Client: A phenylalanine, its ring neighboured by glutamates, marks this helical site on a FlgN family protein from Thermincola. I have a nanobody designed against it.

The target is: MLKLAEELIAILQEQLDLYTQLLNLARAKRPVLVKGKIEELDGITKQEEAIIFQVGRLEGQRNRIHQALANHFALSPANLTATELEKRLDADAAARLRCVFDKMVNIFAELEKENKTNTELIEHSLEYVNFYLNILSNTDTSPSYNDNDKDRKNEAPARIFDQKI

The starting nanobody is: QVQLQESGGGLVQAGGSLRLSCAASGRTYLIQAMGWFRQAPGKEREFVAAITWSAGYTNYADSVKGRFTISRDNAKNTVYLQMNSLKPEDTAVYYCAAITLDGPLLEYDYWGQGTQVTVSS

Predicted starting complex, target first:
């Protein structure tokens, strides 16, 4: 029983470290987005994806330990919440578990805030690029350049980015 | 909003191969990772494979390692699942899913409608 709790705390500490790295990357991403530093953005994005991959692997381990703890306490996994687990652990283990969870809650809140800001910056940058690409690709104002009058329609010019797939 | 559409399912004999595709549309620039899940009748949905969008890190369920390969084509906003050496127990509805920057933290929050794969013995 104590061994399973120590394993859970160790996994959660590992996840906390990864979430902290994600938060640091999310904060580092903002000035990169503002200044349009594409190569630095690419590097940050790949580092985020490495962390996402590692979290995914740890999540499976955490779920297995959670199931084992629920079985040990004769509870369904859904009923073994962090609060219920804290009640069943010795005071030292319970305090360590609460500390990790409190730190996770704080990091999740901060990371969610940073991700929202970065999403808005990404979308703003894409609107700017699409605006310039539409200007460069706009042929509606040059009738002599367009020799296919039958193809002139009341449609807005397609954005070059939006034509990908 | 990200929309996902699977294709490529069908009926195949054991030992055969099939390739699934999942096309993403909408706010695809927010995609961080994509994955495949499957659900057999009367069973819970289970993880099959995942790939991170830019870096291409891959992860597989133990039951499909060495038989299935996930890949992506970023220019087409599409992820693929190559399924080789198929077994009757691979019979399921296969779902494509995505993790996005603006969604719940590190959760698959967008899902396709699924494509049926049936492996006959």
């Amino acid at each position: 029983m104590l061994k399973l709790a120590e394993e859970l705390i160790a996994i959660l500490q590992e996840q906390l470290d990864l979430y902290t790295q994600l938060l640091n990357l999310a904060r580092a991403k903002r000035p990169v987005l503002v200044k349009g530093k594409i190569e630095e953005l690419d590097g940050i994005t790949k580092q985020e994806e490495a962390i996402i991959f590692q979290v995914g692997r740890l999540e499976g381990q955490r779920n297995r330990i959670h199931q084992a703890l629920a079985n040990h306490f004769a509870l369904s996994p859904a009923n073994l919440t962090a609060t219920e687990l804290e009640k069943r652990l010795d005071a030292d283990a319970a305090a360590r578990l609460r500390c990790v969870f409190d730190k996770m809650v704080n990091i999740f809140a901060e990371l969610e805030k940073e991700n929202k800001t970065n999403t808005e910056l990404i979308e703003h940058s894409l609107e700017y690029v699409n605006f310039y690409l539409n200007i460069l690709s706009n042929t509606d104002t040059s009738p002599s350049y367009n020799d296919n009058d039958k193809d002139r329609k009341n449609e807005a010019p397609a954005r070059i980015f939006d034509q990908k797939i | 909003q990200v929309q996902l559409q699977e294709s490529g399912g069908g009926l195949v004999q054991a030992g055969g191969s099939l390739r699934l595709s999942c096309a993403a549309s909408g706010r695809t620039y927010l995609i961080q990772a994509m994955g495949w899940f499957r659900q057999a009748p009367g069973k819970e949905r289970e993880f099959v494979a995942a790939i991170t969008w830019s870096a291409g890190y891959t992860n597989y369920a133990d039951s499909v390692k060495g038989r299935f390969t996930i890949s992506r084509d970023n220019a087409k906003n599409t992820v693929y699942l190559q399924m080789n050496s198929l077994k009757p127990e691979d019979t399921a509805v296969y779902y494509c899913a995505a993790i996005t920057l603006d969604g719940p933290l590190l959760e698959y929050d967008y899902w396709g409608q699924g494509t049926q794969v049936t492996v006959s013995s």

Consultant: All structures here are models, and computation alone decides whether a substitution strengthens, weakens or maintains binding. Numbering runs sequentially along each chain, with no antibody scheme. Each candidate is compared with the parent, the best nanobody so far.

Client: Take S54->P/L101->N. In CDR2, S54 hydrogen-bonds to target E49 through side chain and backbone; in CDR3, L101 touches target N115.

Consultant: Predicted affinity is far lower, and no reliable complex emerges. Proline has neither a hydroxyl nor a backbone NH to offer E49, a plausible cause, though N101 may contribute.

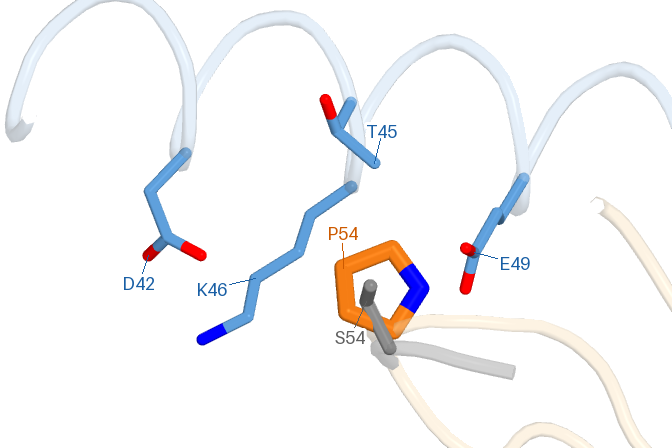
S54->P on the parent's pose, near target K46 and E49, with the old side chain gray, the new orange and target residues blue. Only one of the repeated predictions is pictured each time, with dashes for its possible hydrogen bonds; the text follows the consensus of the predictions, so the two can differ.

Client: A55->K/N59->M, both in CDR2? A55 touches target K46 and bonds to E49 through its backbone; N59 rests on target F53, that phenylalanine.

Consultant: It underperforms badly in silico, without a credible pose. A lysine beside K46 might be repelled, but the substitutions are not separated.

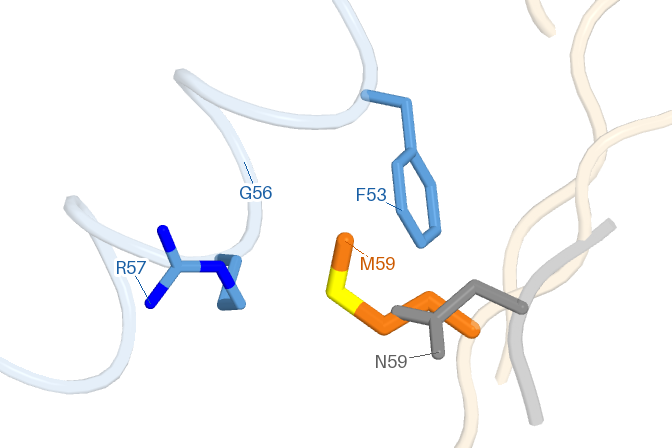
N59->M beside target F53, G56 and R57.

Client: What about R27->F/T52->N? R27 in CDR1 forms a salt bridge with target E123, and T52 in CDR2 hydrogen-bonds to target E49.

Consultant: This comes out far behind in the prediction, its placement uncertain. Phenylalanine cannot keep the salt bridge, and asparagine may fit poorly against E49.

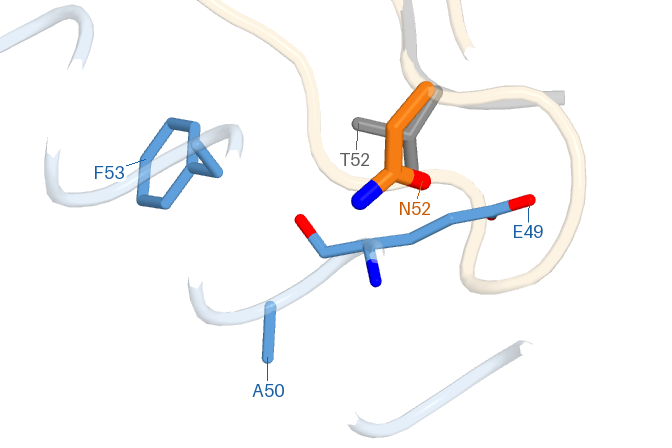
T52->N on the parent's pose, near target E49 and F53.

Client: And T52->R/L106->F? T52 has that E49 bond, while L106 in CDR3 nestles among target Y19, L22, I52 and V55.

Consultant: The pair is predicted to destabilize the complex severely, leaving no dependable model. Both side chains grow, so crowding is possible at either position.

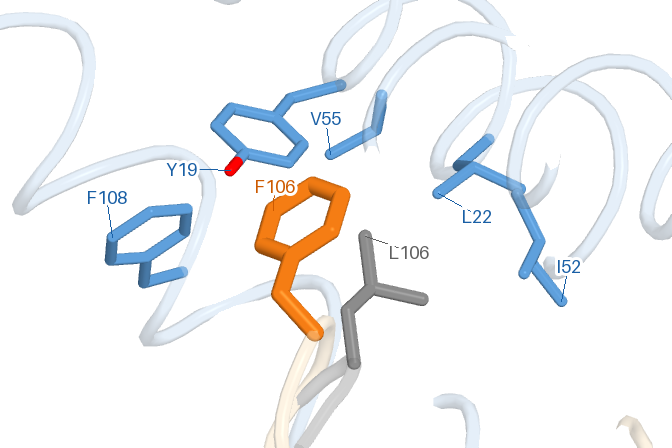
L106->F on the parent's pose, among target Y19, L22, I52 and V55.

Client: Y57->L alone? This CDR2 tyrosine lies against target E49, A50 and F53.

Consultant: Predicted affinity is about level. Leucine keeps target A50 and F53 but loses E49, the pose shifts, and binder T52's hydrogen bond goes. An aliphatic side chain apparently covers enough of the patch.

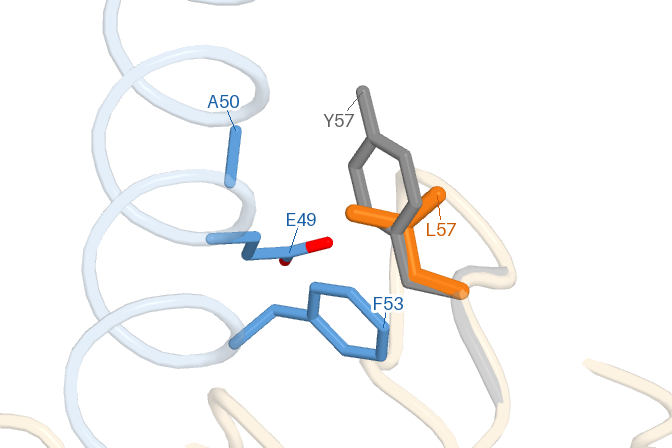
Y57->L near target E49, A50 and F53, with the parent laid onto the new pose.

Client: Then Y57->F, against the same residues?

Consultant: It ties with the parent in silico. The ring keeps the same contacts, suggesting that the hydroxyl adds little.

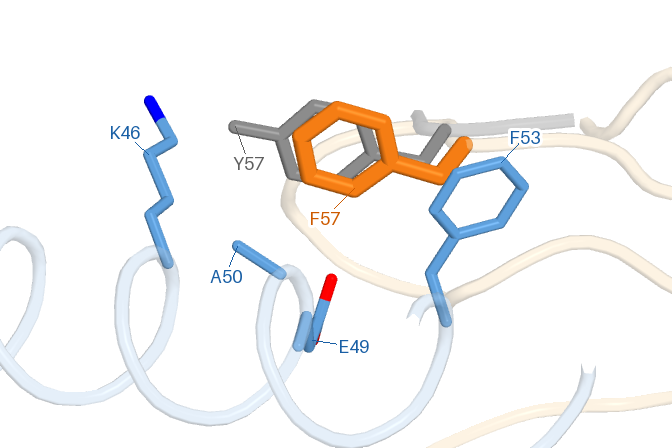
Y57->F beside target E49, A50 and F53.

Client: D102->Q? The CDR3 aspartate touches target T119.

Consultant: Binding is predicted to stay much the same. Glutamine still reaches T119 in a shifted pose, so the negative charge seems dispensable.

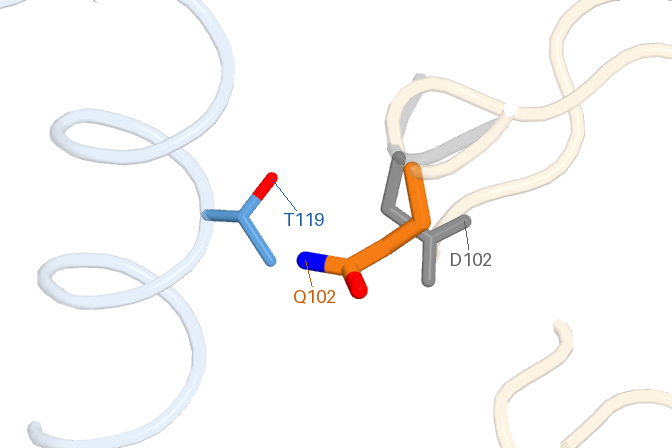
D102->Q beside target T119.

Client: Consider Y57->M/L106->E, replacing the ring on target F53 and the leucine near target Y19 and L22.

Consultant: It is predicted to bind far more weakly, with no trustworthy pose. Since position 57 tolerates leucine, I suspect the carboxylate, which is costly to bury among hydrophobic residues.

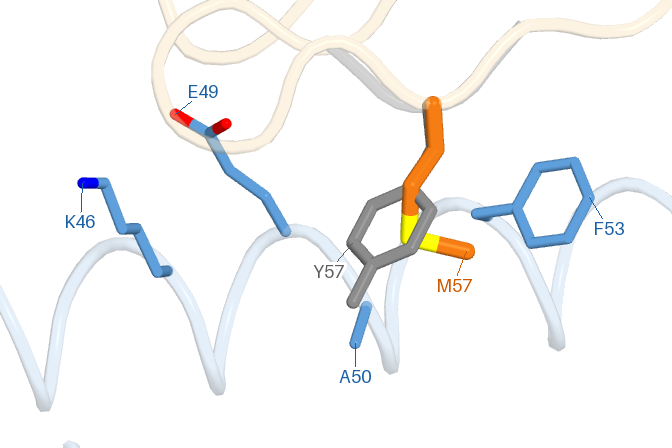
Y57->M on the parent's pose, near target E49, A50 and F53.

Client: A55->P/D102->N? A55's backbone bonds to target E49, and D102 meets target T119.

Consultant: The prediction puts it far behind, without a settled binding mode. Glutamine is tolerated at 102, making proline the likelier cause: it removes the backbone NH and constrains the loop.

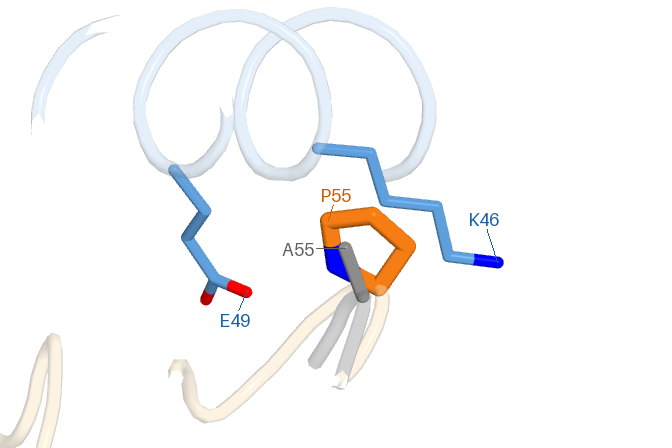
A55->P on the parent's pose, near target K46 and E49.

Client: How about S54->G/L105->F? S54 bonds to target E49; L105 in CDR3 touches target F108 and L111.

Consultant: Predicted affinity is lower. F105 adds target Y19 and L22 and a backbone bond to E112, and G54 keeps the backbone bond to E49. However, binder Q32 loses target I52, W53 its backbone bond to E49, and A55 its contact with K46. Perhaps glycine loosens CDR2, or the larger ring pulls other contacts apart.

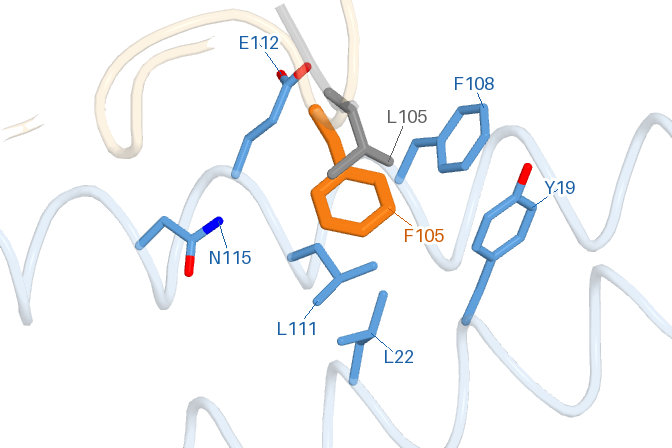
L105->F among target Y19, L22, F108, L111 and E112.

Client: I99->V/L106->K? In CDR3, I99 has no steady target contact, while L106 occupies the hydrophobic patch.

Consultant: It underperforms by a wide margin in silico and yields no convincing pose. Burying a charge at 106 is again the likelier problem, though valine is not tested alone.

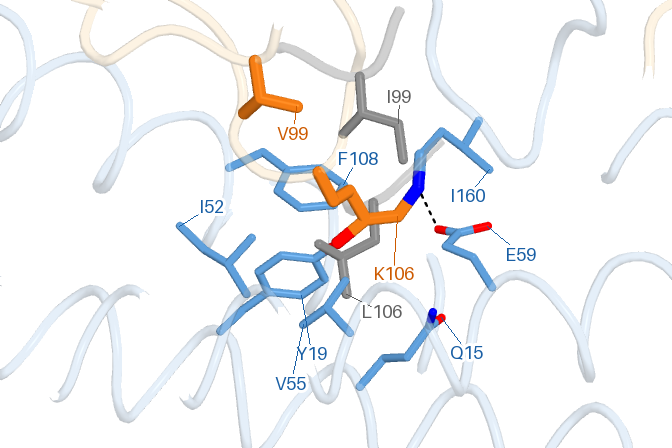
L106->K and I99->V near target Y19, I52, V55 and F108.

Client: Y29->H/L106->G? Y29 in CDR1 touches target I122, E123 and L126 and hydrogen-bonds to E123; L106 is that same leucine.

Consultant: The prediction is roughly unchanged. The pose shifts, H29 keeps E123 and L126, and G106 makes no lasting contact. The contacts don't explain why that costs so little; leaving the patch empty may be easier than filling it with a mismatch.

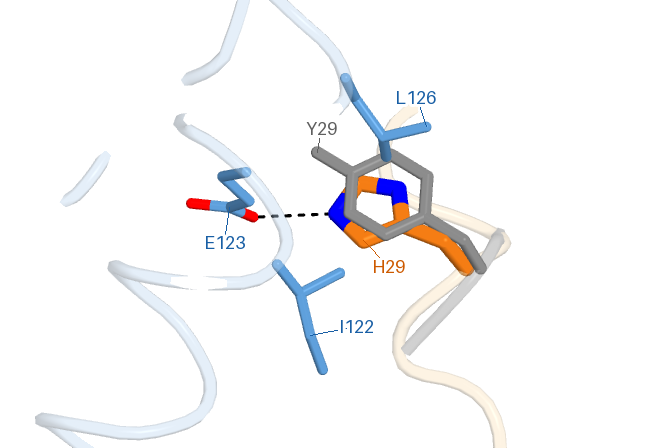
Y29->H near target I122, E123 and L126, with the parent laid onto the new pose.

Client: T52->S, at the threonine bonded to target E49?

Consultant: This outperforms the parent in silico and replaces it. Serine keeps the hydrogen bond and also touches target F53, as binder A50 now does, although binder W53 loses its backbone bond to E49. Dropping the methyl probably lets F53 settle closer.

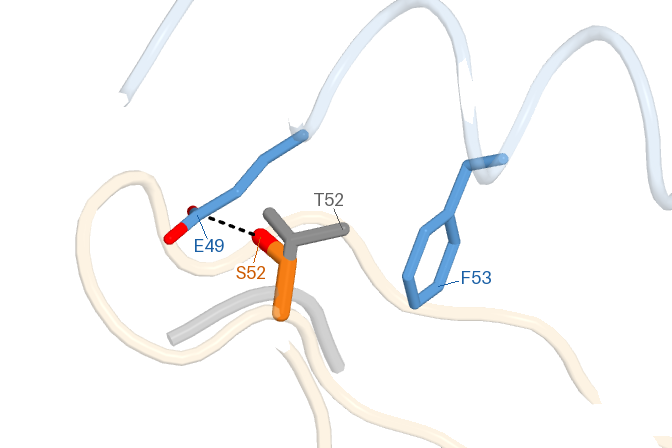
T52->S beside target E49 and F53.

Client: On that parent, S54->R/I99->M? S54 touches target K46 and bonds to E49; I99 only grazes target I52.

Consultant: Predicted affinity is higher, and both carry forward. R54 gives up the side-chain bond to E49, keeps the backbone one and lies against target T45. M99 packs against I52, and binder N59 gains hydrogen bonds to target R57 and the F53 backbone. Longer reach may help at either position.

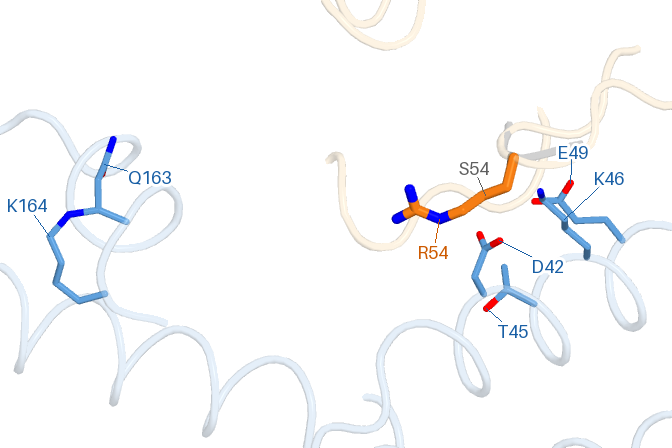
S54->R near target D42, T45, K46 and E49.

Client: S52->R? The serine bonds to target E49 and touches F53.

Consultant: Arginine alone is predicted to destabilize the complex greatly, and no reliable pose remains. Its charge complements E49, but there is probably no room for it.

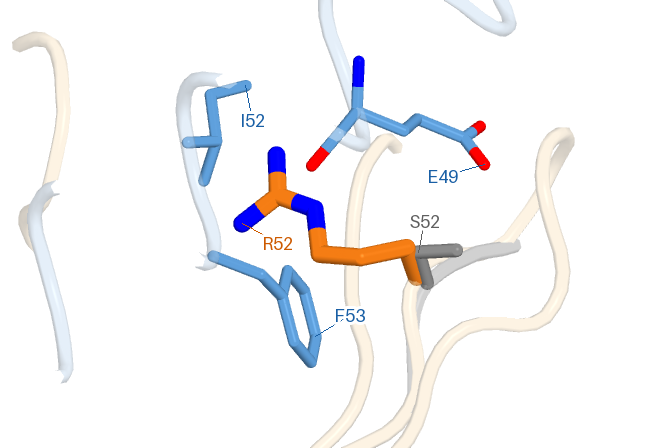
S52->R on the parent's pose, near target E49, I52 and F53.

Client: Q32->H/A33->M, in CDR1? Q32 contacts target I52, and A33 target F53.

Consultant: It comes out behind in the prediction. The pose shifts, with M33 on I52 and H32 only brushing the target. Binder E107 reaches target R159, but binder A50 loses F53 and N59 loses its hydrogen bonds. Added bulk may displace the nanobody from F53.

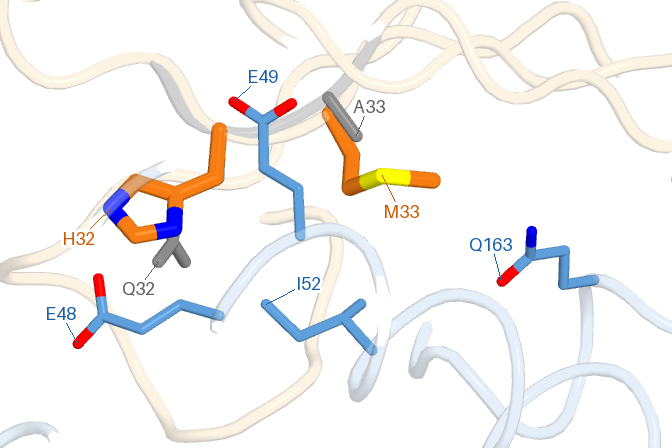
Q32->H and A33->M near target E48, E49 and I52, with the parent laid onto the new pose.

Client: S52->N/L101->D? S52 meets target E49 and F53, and L101 target N115.

Consultant: Much weaker binding is predicted, with no credible placement. This echoes the earlier asparagine at 52, but both come with a second substitution, and losing L101 could also matter.

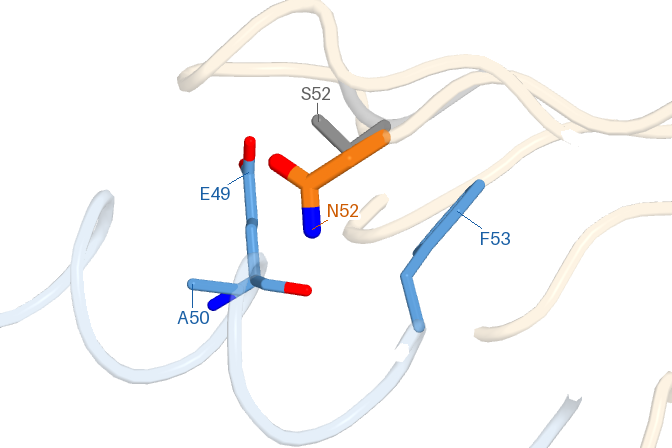
S52->N on the parent's pose, near target E49 and F53.

Client: T58->I/L105->P? T58 in CDR2 skims target F53 and R57; L105 touches target F108, L111 and E112.

Consultant: The pair is predicted to stabilize the complex and is kept. I58 only grazes F53, while P105 retains L111 and E112. In a shifted pose, binder Y29 trades target I122 and L126 for V129 and L133, and R54 reaches target F131. Proline may stiffen CDR3, but neither substitution is isolated.

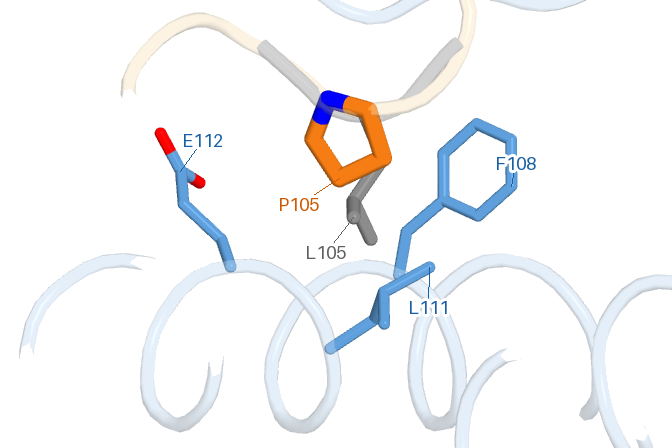
L105->P near target F108, L111 and E112, with the parent laid onto the new pose.

Client: Which design is best overall?

Consultant: That one, carrying T52->S/S54->R/T58->I/I99->M/L105->P. It comes out far ahead of the start in the prediction, with a confidently modelled interface where R54 also forms a salt bridge with target D42.

Its sequence is: QVQLQESGGGLVQAGGSLRLSCAASGRTYLIQAMGWFRQAPGKEREFVAAISWRAGYINYADSVKGRFTISRDNAKNTVYLQMNSLKPEDTAVYYCAAMTLDGPPLEYDYWGQGTQVTVSS

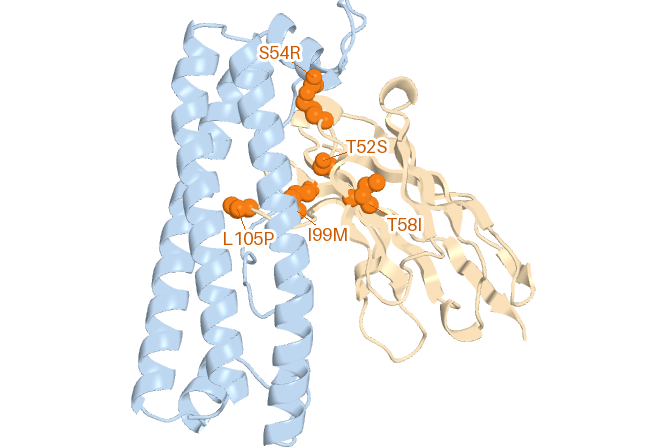
The final complex, target pale blue and binder pale orange, with substituted side chains as orange spheres.

Client: So what does this target want?

Consultant: The predictions favor a close fit around target E49 and F53. On the binder, that means a small hydroxyl at 52, backbone donors at 54 and 55, a hydrophobic side chain at 57, and N59 bonding to target R57. Alanines at 33 and 50 appear to leave room for F53.

Around that core, the favored design has R54 reaching target D42 and F131, M99 on target I52, R27 and Y29 holding target E123, and P105 and L106 on the hydrophobic patch spanning target Y19 to L111. Position 102 looks tolerant.

The clearest thing to avoid is arginine at 52. Asparagine there, proline at 54 or 55, charge or extra bulk at 106, and replacement of L101 also look unfavorable, though that evidence comes only from paired substitutions.